Designing a minibinder against an Endozoicomonas DUF29 domain-containing protein

The target is a DUF29 domain-containing protein from an unclassified Endozoicomonas; the sequence shown may be one domain of it.

Target: MKNLYETDYYRWVEQQKEYLTNRQFDQLDIDNLIGEIDDMSSELDTLESRLTTLLLHLLKYEYQIRVLNPVLPEPYNCRDWKGTIDRTRLAINKLIKRRPHLQSEVKSLFDEAYVDGKVLAIKAMNNYVQPHQQLNEHSFPEICPWTFDQIMEEDWLP

Starting minibinder, the first reference: QKIKLTPKQKKLLAKYKRHLAIRRANGNGNLDPEDFGLEDYPLMTVDEQIEAGQLLKAIELAAQ

Predicted structure:
Amino acid sequence: MKNLYETDYYRWVEQQKEYLTNRQFDQLDIDNLIGEIDDMSSELDTLESRLTTLLLHLLKYEYQIRVLNPVLPEPYNCRDWKGTIDRTRLAINKLIKRRPHLQSEVKSLFDEAYVDGKVLAIKAMNNYVQPHQQLNEHSFPEICPWTFDQIMEEDWLP
Amino acid sequence: QKIKLTPKQKKLLAKYKRHLAIRRANGNGNLDPEDFGLEDYPLMTVDEQIEAGQLLKAIELAAQ
């Protein structure tokens, strides 16, 4: 018998929901359902990683523009970091479009992604300063100064 | 009238000129060393760039 999962995914989803709703448990496509649940867990890790990358680059950009560029004889235009920000926003948007329920998980992932993004931003920016000017955990806010909606706004930069 | 540079200042200025040449050839973006494999790219701190830029400005003014 041809498996609906392979030929009409959205029809398969509706069929599995019907079986669950009507308690027709012997009709469930257990193997493919388990695979879908495993995919959801992997996508949470991916969302957190992409949030970390986005926040990392927003922190680097903000520090460069606010602190470093004003004192440099030739300021950086941050072209490459802006490109990473754009691509990361696109990747997050595509992930959430594919799995809309991931949007509700953002709150639980956001603070940890900021903490990790801050650690990485401090490390990256310390390539540009003398030892007595080293950044530390106090160089950026303890709590993320931006909301998820702000960081995902197209073309927004801090 | 020419400004006399110490050997240390000459080395810093040469480093800065090479640093800027590479930045400008790559669009003046932020060149993270691990991302671009630019082993010949001289990393410069903010203070090094400020000092080198001041030397260039002083040389330019002295040439007027």
């Amino acid at each position: 018998m041809k498996n609906l999962y392979e030929t009409d995914y959205y029809r398969w989803v509706e069929q599995q929901k019907e079986y669950l709703t009507n308690r027709q448990f012997d009709q469930l496509d257990i193997d493919n359902l388990i695979g879908e649940i495993d995919d959801m867990s992997s996508e949470l890790d991916t969302l957190e990683s992409r949030l970390t990358t986005l926040l990392l680059h927003l922190l680097k950009y903000e520090y460069q523009i606010r602190v470093l560029n004003p004192v440099l004889p030739e300021p950086y235009n941050c072209r490459d970091w802006k490109g990473t920000i754009d691509r990361t926003r696109l990747a997050i948007n595509k992930l959430i479009k594919r799995r809309p329920h991931l949007q509700s998980e953002v709150k639980s992932l956001f603070d940890e992604a900021y903490v990790d993004g801050k650690v990485l931003a401090i490390k990256a920016m310390n390539n540009y300063v003398q030892p007595h000017q080293q950044l530390n955990e106090h160089s950026f806010p303890e709590i993320c100064p931006w909301t998820f909606d702000q960081i995902m706004e197209e073309d927004w930069l801090p | 009238q020419k400004i006399k540079l110490t050997p240390k200042q000459k080395k810093l200025l040469a480093k800065y000129k090479r640093h800027l040449a590479i930045r400008r050839a790559n669009g003046n973006g932020n060149l993270d060393p691990e991302d671009f494999g630019l082993e010949d790219y001289p990393l410069m701190t903010v203070d090094e760039q400020i000092e080198a830029g001041q030397l260039l400005k002083a040389i330019e003014l002295a040439a007027q």

Every structure here, and every gain, loss or tie in binding, is a computed estimate and not a laboratory measurement.

1. Q: Pick the right word for the binding of the Y16->R + R23->E + D47->E + I50->N mutant: stronger or weaker?
A: Weaker, and by a large margin in the prediction. In the reference, R23 on helix 1 hydrogen-bonds to the backbone of the target's E74 and P75 and lies against Y76, while Y16 only grazes P73 and E74. On helix 2, D47 reaches target Q130 and Q133, and I50 rests on V71. The mutant has no reliably modelled pose. One likely problem is R23->E, which puts a negative charge near the target's acidic E74, but the four substitutions can't be separated. The reference stays.

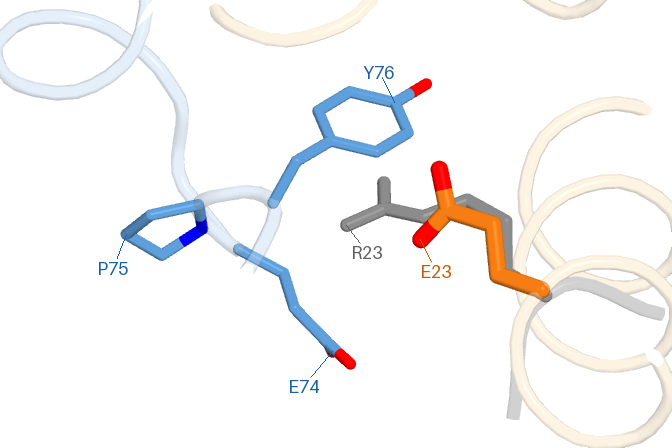
R23->E in close-up near target residues E74, P75 and Y76, with the old side chain gray, the new one orange and the target blue, laid onto the earlier pose. Each close-up shows one of several predicted models, with close polar atoms joined by dashes; a bond that most other predictions lack is treated as absent in the text.

2. Q: Can I order T45->W without worrying about losing binding?
A: No, binding likely drops, and the predicted loss is large. T45 sits in the loop just before helix 2, where it touches the target's Y128 and Q130 and hydrogen-bonds to Q130. With tryptophan there, the model can't settle on a pose. As the only change, it carries the whole effect; tryptophan is probably too bulky for a spot that holds a small, polar threonine. The reference is unchanged.

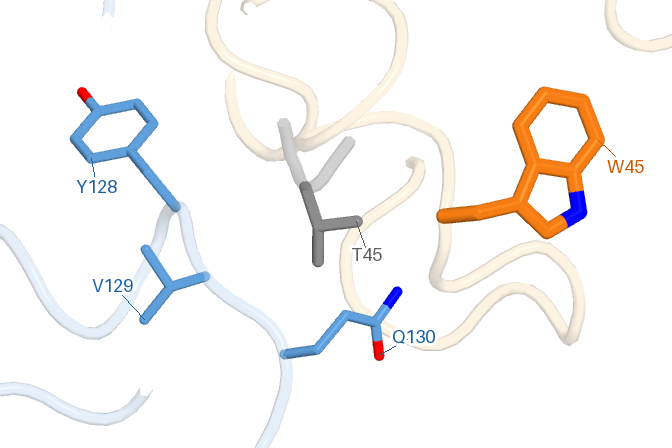
T45->W in close-up, laid onto the earlier pose, with target residues Y128, V129 and Q130.

3. Q: Does H19->Y + N28->D + G29->S + V46->I make the binder–target association less stable?
A: Yes, it is predicted to be less stable, by a plain margin. Y19 keeps the hydrogen bond to target Y76, S29 gains contact with D80, and I46 adds Y128 to the L68 and L72 contacts that V46 already had. On the other side, D28 loses the side-chain hydrogen bond that N28 made to the backbone of P75, and D47 loses its contact with Q130. Those losses may outweigh the gains, though the blame can't be assigned to one substitution. The reference stays.

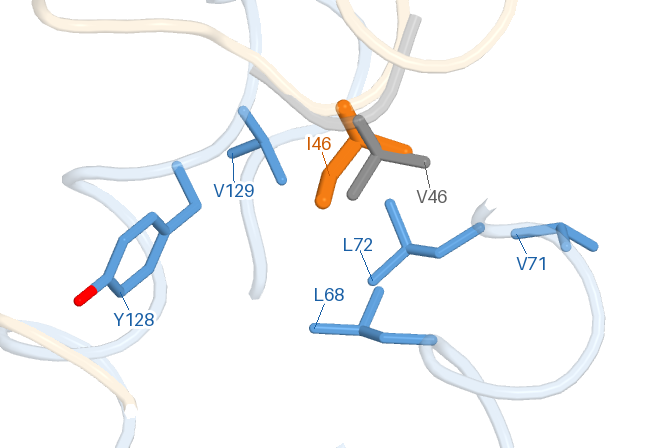
V46->I in close-up, with target residues L68, V71, L72, Y128 and V129.

4. Q: Is N28->D + F36->Y + D47->E + Q49->K likely to be harmful to binding?
A: Yes, likely harmful, with a large predicted loss. Before the change, loop residue N28 bonds to target P75 and N77, D47 reaches Q130 and Q133, and Q49 on helix 2 lies over L72 and P73. F36 has no steady contact. The mutant's pose can't be trusted, so its new contacts are unknown. D47->E keeps the charge and adds only length, which may be enough to upset a close fit, but its companions could be responsible instead. The reference stays.

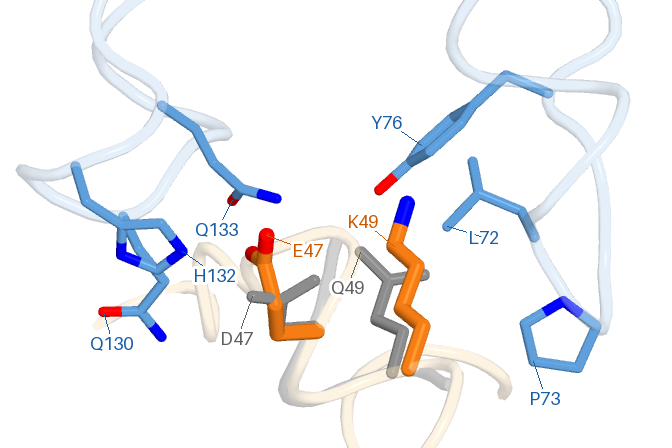
Q49->K and D47->E in close-up, laid onto the earlier pose, with target residues L72, P73, Y76, Q130, H132 and Q133.

5. Q: Statement: N26->H would impair recognition of the target. True?
A: Not true; recognition is predicted to improve. Residue 26 is at the end of helix 1, and its backbone hydrogen-bonds to target R79 both before and after the change. Nothing in the listed contacts explains the gain. Since this is a single substitution, the gain does belong to histidine, even without a visible cause. H26 is carried forward in the new reference.

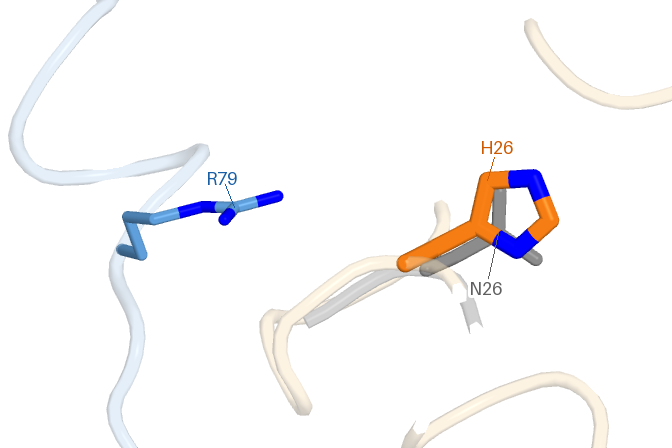
N26->H in close-up, with target residue R79.

6. Q: Is the R24->K + Y41->G + D47->Y + I50->V mutant worse at binding the target than the reference?
A: Yes, it is predicted to be much worse. R24 on helix 1 forms a salt bridge with the target's E74, Y41 grazes Y76 from its loop, D47 touches Q130 and I50 rests on V71. No dependable pose emerges for the mutant. Lysine keeps the positive charge at 24, so D47->Y, which swaps a small acid for a large aromatic ring, looks the more drastic change. That remains a guess with four substitutions together. The reference stays.

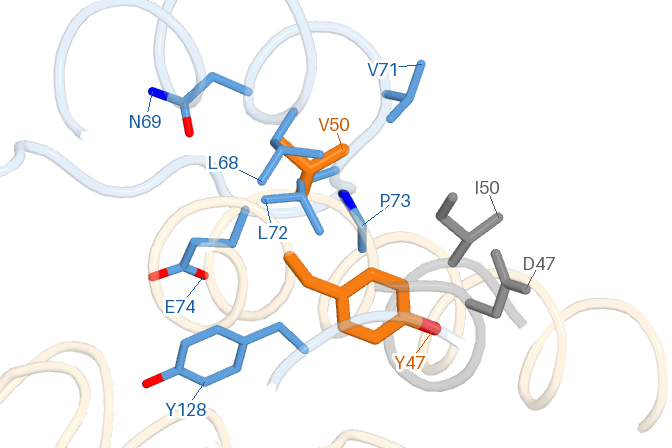
D47->Y and I50->V in close-up, laid onto the earlier pose, with target residues L68, N69, V71, L72, P73, E74 and Y128.

7. Q: Pick the right word for the binding of the H19->M + N30->D + F36->Y + L43->I mutant: stronger or weaker?
A: Stronger, according to the prediction. M19 gives up a hydrogen bond to target Y76 and merely grazes it. In the loop, N30 had bonded to the backbone of C78; D30 bonds instead to the backbone of D80 and W81, despite sitting near D80's matching negative charge. I43 now meets Y128, Y36 brushes D80, and the unchanged L31 gains contact with Y76 and M125. The new loop contacts may outweigh the lost bond at 19, but the four share the credit. All four enter the new reference.

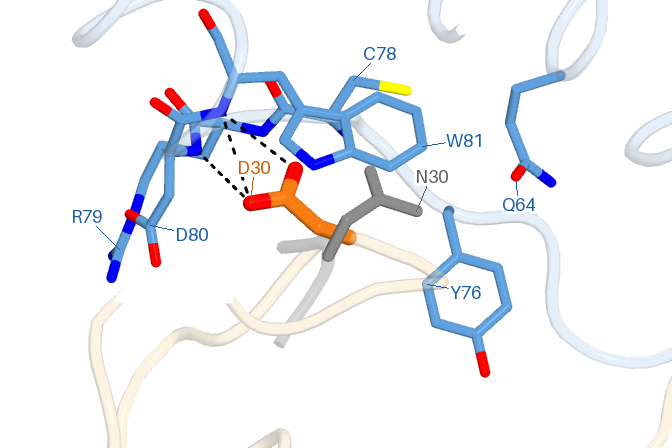
N30->D in close-up, with target residues Q64, Y76, C78, R79, D80 and W81.

8. Q: Can I order G29->N without worrying about losing binding?
A: No, binding likely drops, by a large predicted margin. In the reference, the backbone of loop residue G29 hydrogen-bonds with the backbone of target N77 and C78. N29 loses both bonds and only skims E74, P75, Y76 and N77. Its neighbor D30 also loses its contact with W81. The added side chain may crowd the loop in this sequence context. The reference stays, with glycine at 29.

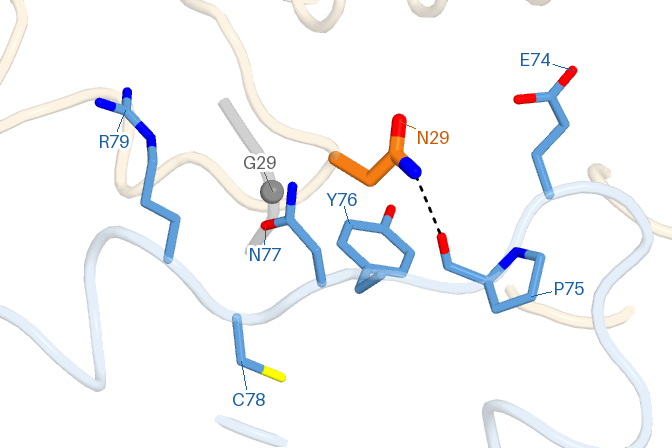
G29->N in close-up, with target residues E74, P75, Y76, N77, C78 and R79.

9. Q: Does L20->A + Y36->V + D47->N + I50->M make the binder–target association less stable?
A: Yes, much less stable in the prediction. L20 on helix 1 lies against target E74, Y36 grazes D80, D47 touches Q130 and hydrogen-bonds to Q133, and I50 covers V71. The mutant yields no trustworthy pose. D47->N is nearly the same size but removes the negative charge, and L20->A trims away contact surface. Either might contribute, and neither is isolated. The reference stays.

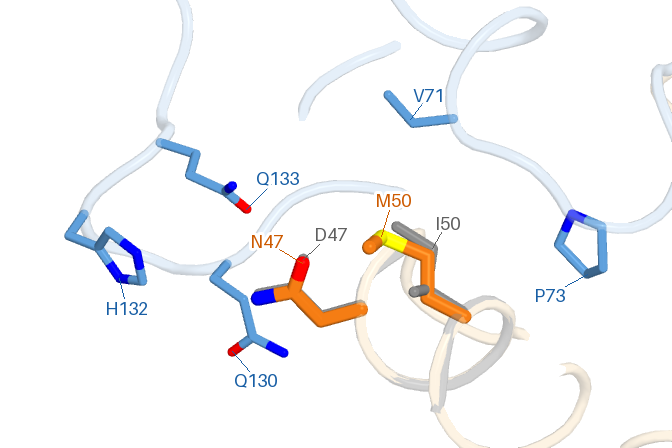
D47->N and I50->M in close-up, with target residues V71, P73, Q130, H132 and Q133.

10. Q: Is G29->N + P33->F + L55->I + I59->V likely to be harmful to binding?
A: No, likely beneficial. Here N29 keeps the backbone bonds to target N77 and C78 and adds contacts with R79 and D80, including hydrogen bonds to D80. F33 loses the contact P33 had with Y128, while 55 and 59, on helix 2, touch nothing on the target before or after. Asparagine's polar side chain suits polar D80, yet the same substitution alone was predicted to hurt. Its companions must matter, and the contacts don't show how. All four join the new reference.

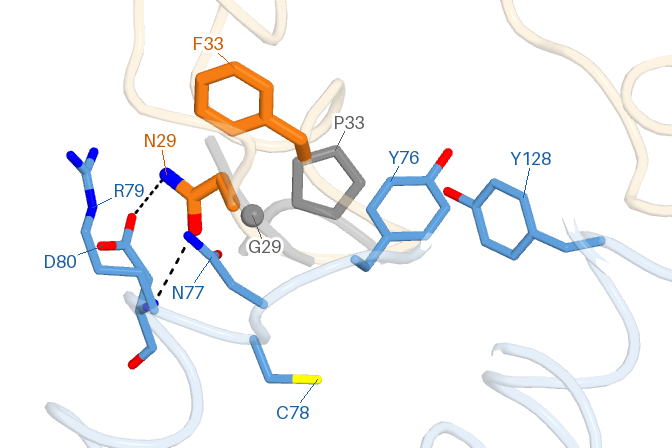
G29->N and P33->F in close-up, with target residues Y76, N77, C78, R79, D80 and Y128.

11. Q: Statement: N29->G + L31->E + E34->D + V46->I would impair recognition of the target. True?
A: True, recognition is predicted to be badly impaired. The binder shifts on the target. L31 had nestled among Y76, W81, M125 and Y128; E31 only brushes T84. G29 keeps one backbone bond to D80, D34 loses E34's hydrogen bond to Y128, and R23 loses its bonds to E74 and P75. I46 holds V46's contacts. A charged side chain probably suits that largely aromatic and greasy patch poorly, though the substitutions came together. The reference stays.

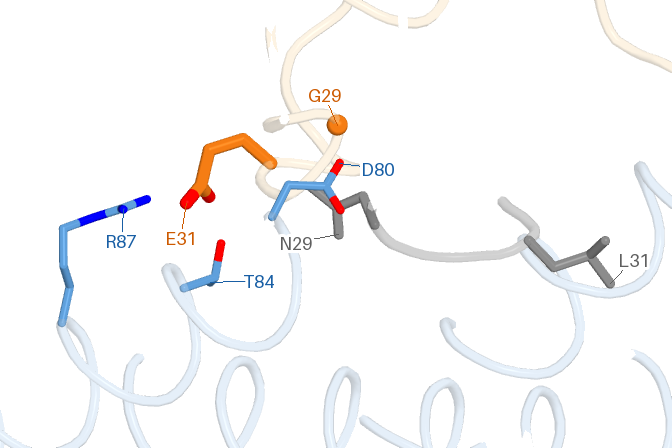
L31->E and N29->G in close-up, the old binder laid onto the new pose, with target residues D80, T84 and R87.

12. Q: Is the L31->Q mutant worse at binding the target than the reference?
A: Yes, it is predicted to be much worse. Q31 stays against target Y76 and Y128 and gains a hydrogen bond to Q64, but it loses W81 and M125. Nearby, N28 loses its contacts with Y76 and N77. This is a single substitution, so the loss belongs to it: one new polar bond apparently doesn't repay the hydrophobic contact leucine provided. The reference stays.

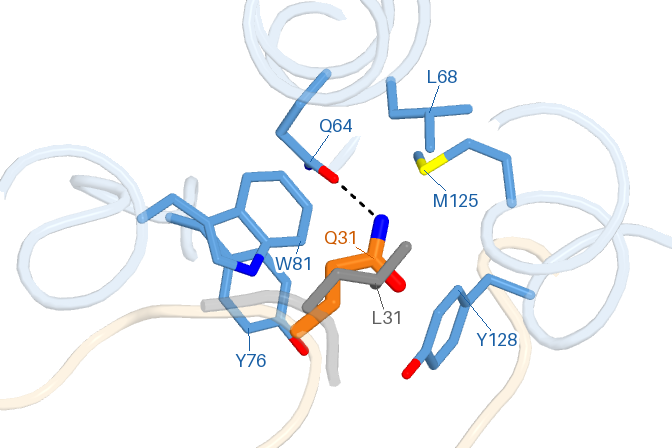
L31->Q in close-up, with target residues Q64, L68, Y76, W81, M125 and Y128.

13. Q: Pick the right word for the binding of the R23->N + I43->P + V46->K + D47->Q mutant: stronger or weaker?
A: Weaker, with a large predicted loss. R23 bonds to the backbone of target E74 and P75, I43 grazes Y128, V46 at the start of helix 2 sits on L68 and L72, and D47 holds Q130 and Q133. The mutant has no credible pose. V46->K would bring a charge to a greasy patch, a plausible fault among several. The reference stays.

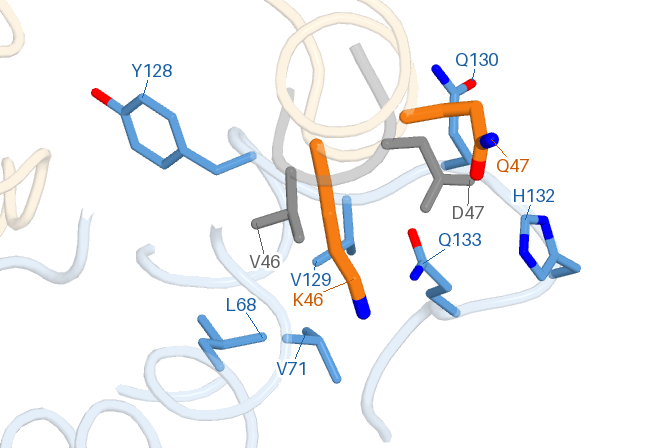
V46->K and D47->Q in close-up, laid onto the earlier pose, with target residues L68, V71, Y128, V129, Q130, H132 and Q133.

14. Q: Can I order L20->V + G27->A + L31->M + Y41->N without worrying about losing binding?
A: No, binding likely drops, and steeply. L20 lies against target E74, the backbone of G27 bonds to N77, L31 fills the patch around Y76, W81, M125 and Y128, and Y41 grazes Y76. The pose becomes unreliable. Valine and methionine are still hydrophobic, so polarity at 20 and 31 isn't the explanation, and the contacts don't single out a culprit. The reference stays.

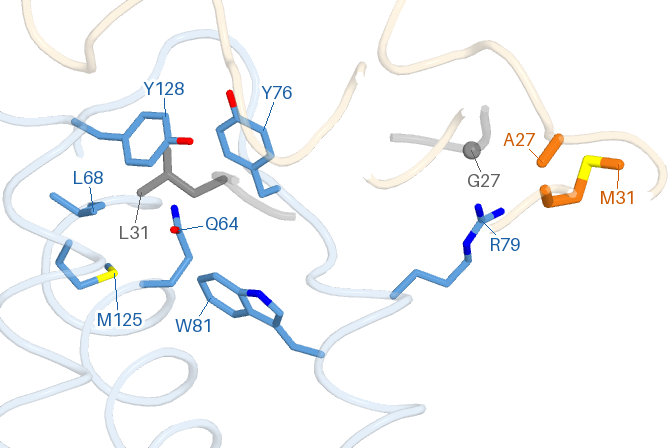
L31->M and G27->A in close-up, laid onto the earlier pose, with target residues Q64, L68, Y76, R79, W81, M125 and Y128.

15. Q: Does M19->Y + N28->G + N29->G + D30->N make the binder–target association less stable?
A: Yes, much less stable in the prediction. Y19 gains a hydrogen bond to target Y76, but the loop comes loose: G28 has no steady contact, G29 only skims N77 and R79, and N30 keeps just Y76. L31 loses Y76, W81 and M125 as well. Glycines have no side chains to replace the asparagines' contacts, which probably contributes. Removing D30's charge near D80 doesn't rescue the group. The reference stays.

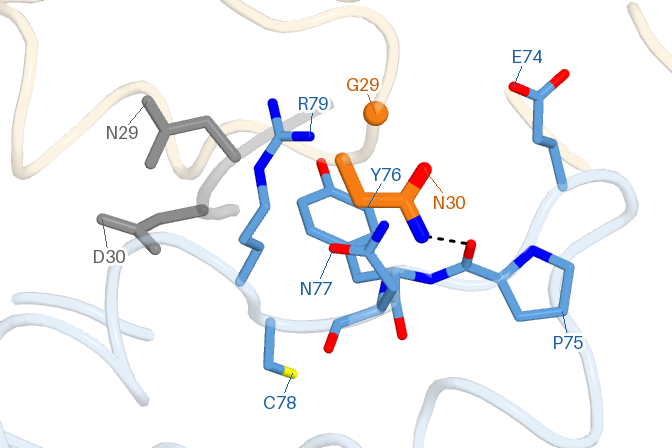
D30->N and N29->G in close-up, the old binder laid onto the new pose, with target residues E74, P75, Y76, N77, C78 and R79.

16. Q: Is Y16->D + G27->Q + D32->E + Q49->E likely to be harmful to binding?
A: Yes, likely harmful, with a large predicted loss. Y16 grazes target P73 and E74, G27's backbone bonds to N77, D32 forms a salt bridge with K60 and bonds to W81, and Q49 touches L72 and bonds to Y76. None of this can be placed reliably in the mutant. Y16->D brings a negative charge near acidic E74, one possible cause among four. The reference stays.

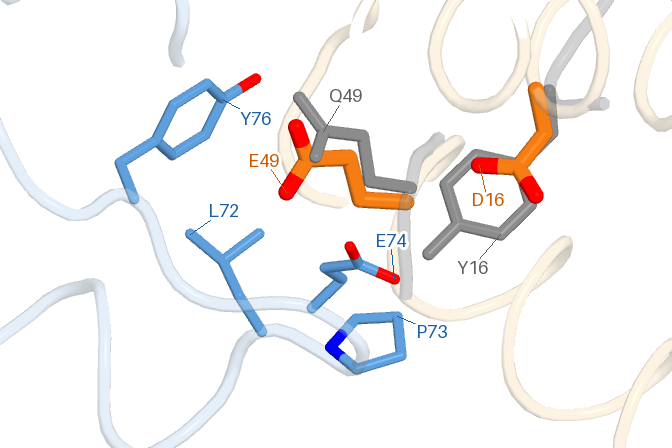
Q49->E and Y16->D in close-up, laid onto the earlier pose, with target residues L72, P73, E74 and Y76.

17. Q: Statement: I50->L would impair recognition of the target. True?
A: True, recognition is predicted to be impaired, by a plain margin. I50 on helix 2 sits firmly on the target's V71, whereas L50 only skims V71 and P73. The two side chains are equally greasy and the same size, so the difference probably lies in their shape. The reference stays.

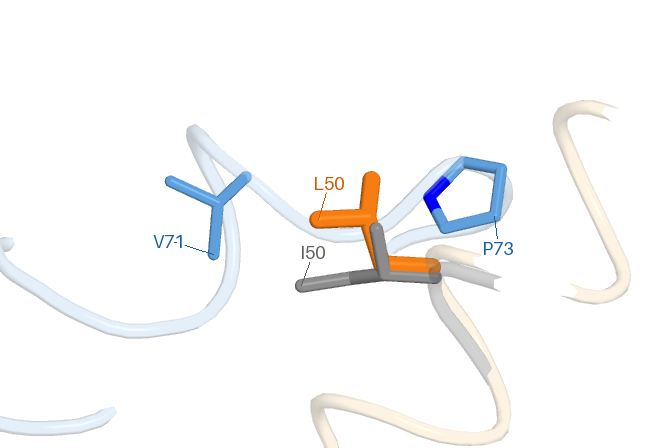
I50->L in close-up, with target residues V71 and P73.

18. Q: Is the L20->P mutant worse at binding the target than the reference?
A: Yes, it is predicted to be much worse. L20 lies within helix 1 against target E74, and with proline the pose is no longer dependable. Proline disfavors the middle of a helix, so the damage probably reaches beyond this one contact. The reference stays.

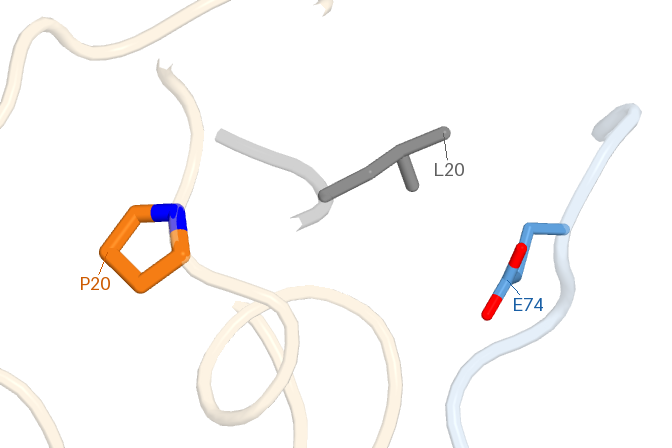
L20->P in close-up, laid onto the earlier pose, with target residue E74.

The overall best is therefore the mutant from trial 10, predicted to bind far better than the starting design.

Final design: QKIKLTPKQKKLLAKYKRMLAIRRAHGNNDLDFEDYGLEDYPIMTVDEQIEAGQILKAVELAAQ

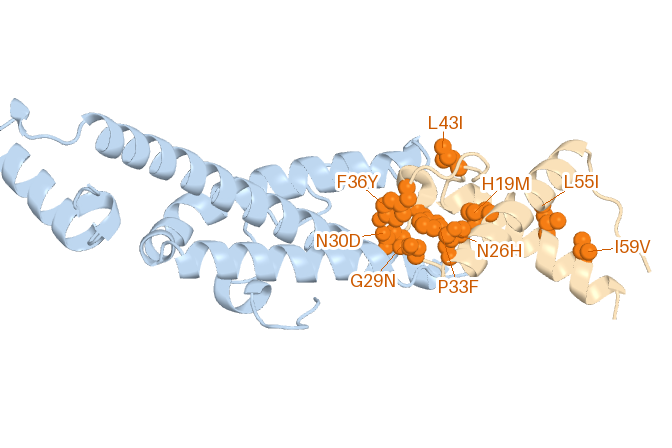
The whole final complex, target pale blue and binder pale orange, with side chains that differ from the start as orange spheres.

What this target wants from a binder

The predictions favor a loop, residues 27 to 32, that follows target residues 76 to 81 closely. Within it, L31 is the clearest anchor: the patch of Y76, W81, M125 and Y128 favors a hydrophobic side chain, and glutamine alone costs a lot. Asparagine at 28 and 29 and aspartate at 30 and 32 supply polar contacts, but N29 is favored only alongside its trial 10 companions.

On helix 1, arginines at 23 and 24 suit the acidic E74, though their replacements were never tested alone. L20 should not become proline, and histidine at 26 is favored for reasons the contacts don't reveal.

Around helix 2, the predictions favor a small threonine at 45, not tryptophan, and isoleucine at 50 over leucine. V46 covers L68 and L72, where a charge looks unwise. Every replacement of D47 came in a losing group, so keeping that short acid near Q130 and Q133 is the cautious choice, not a proven need.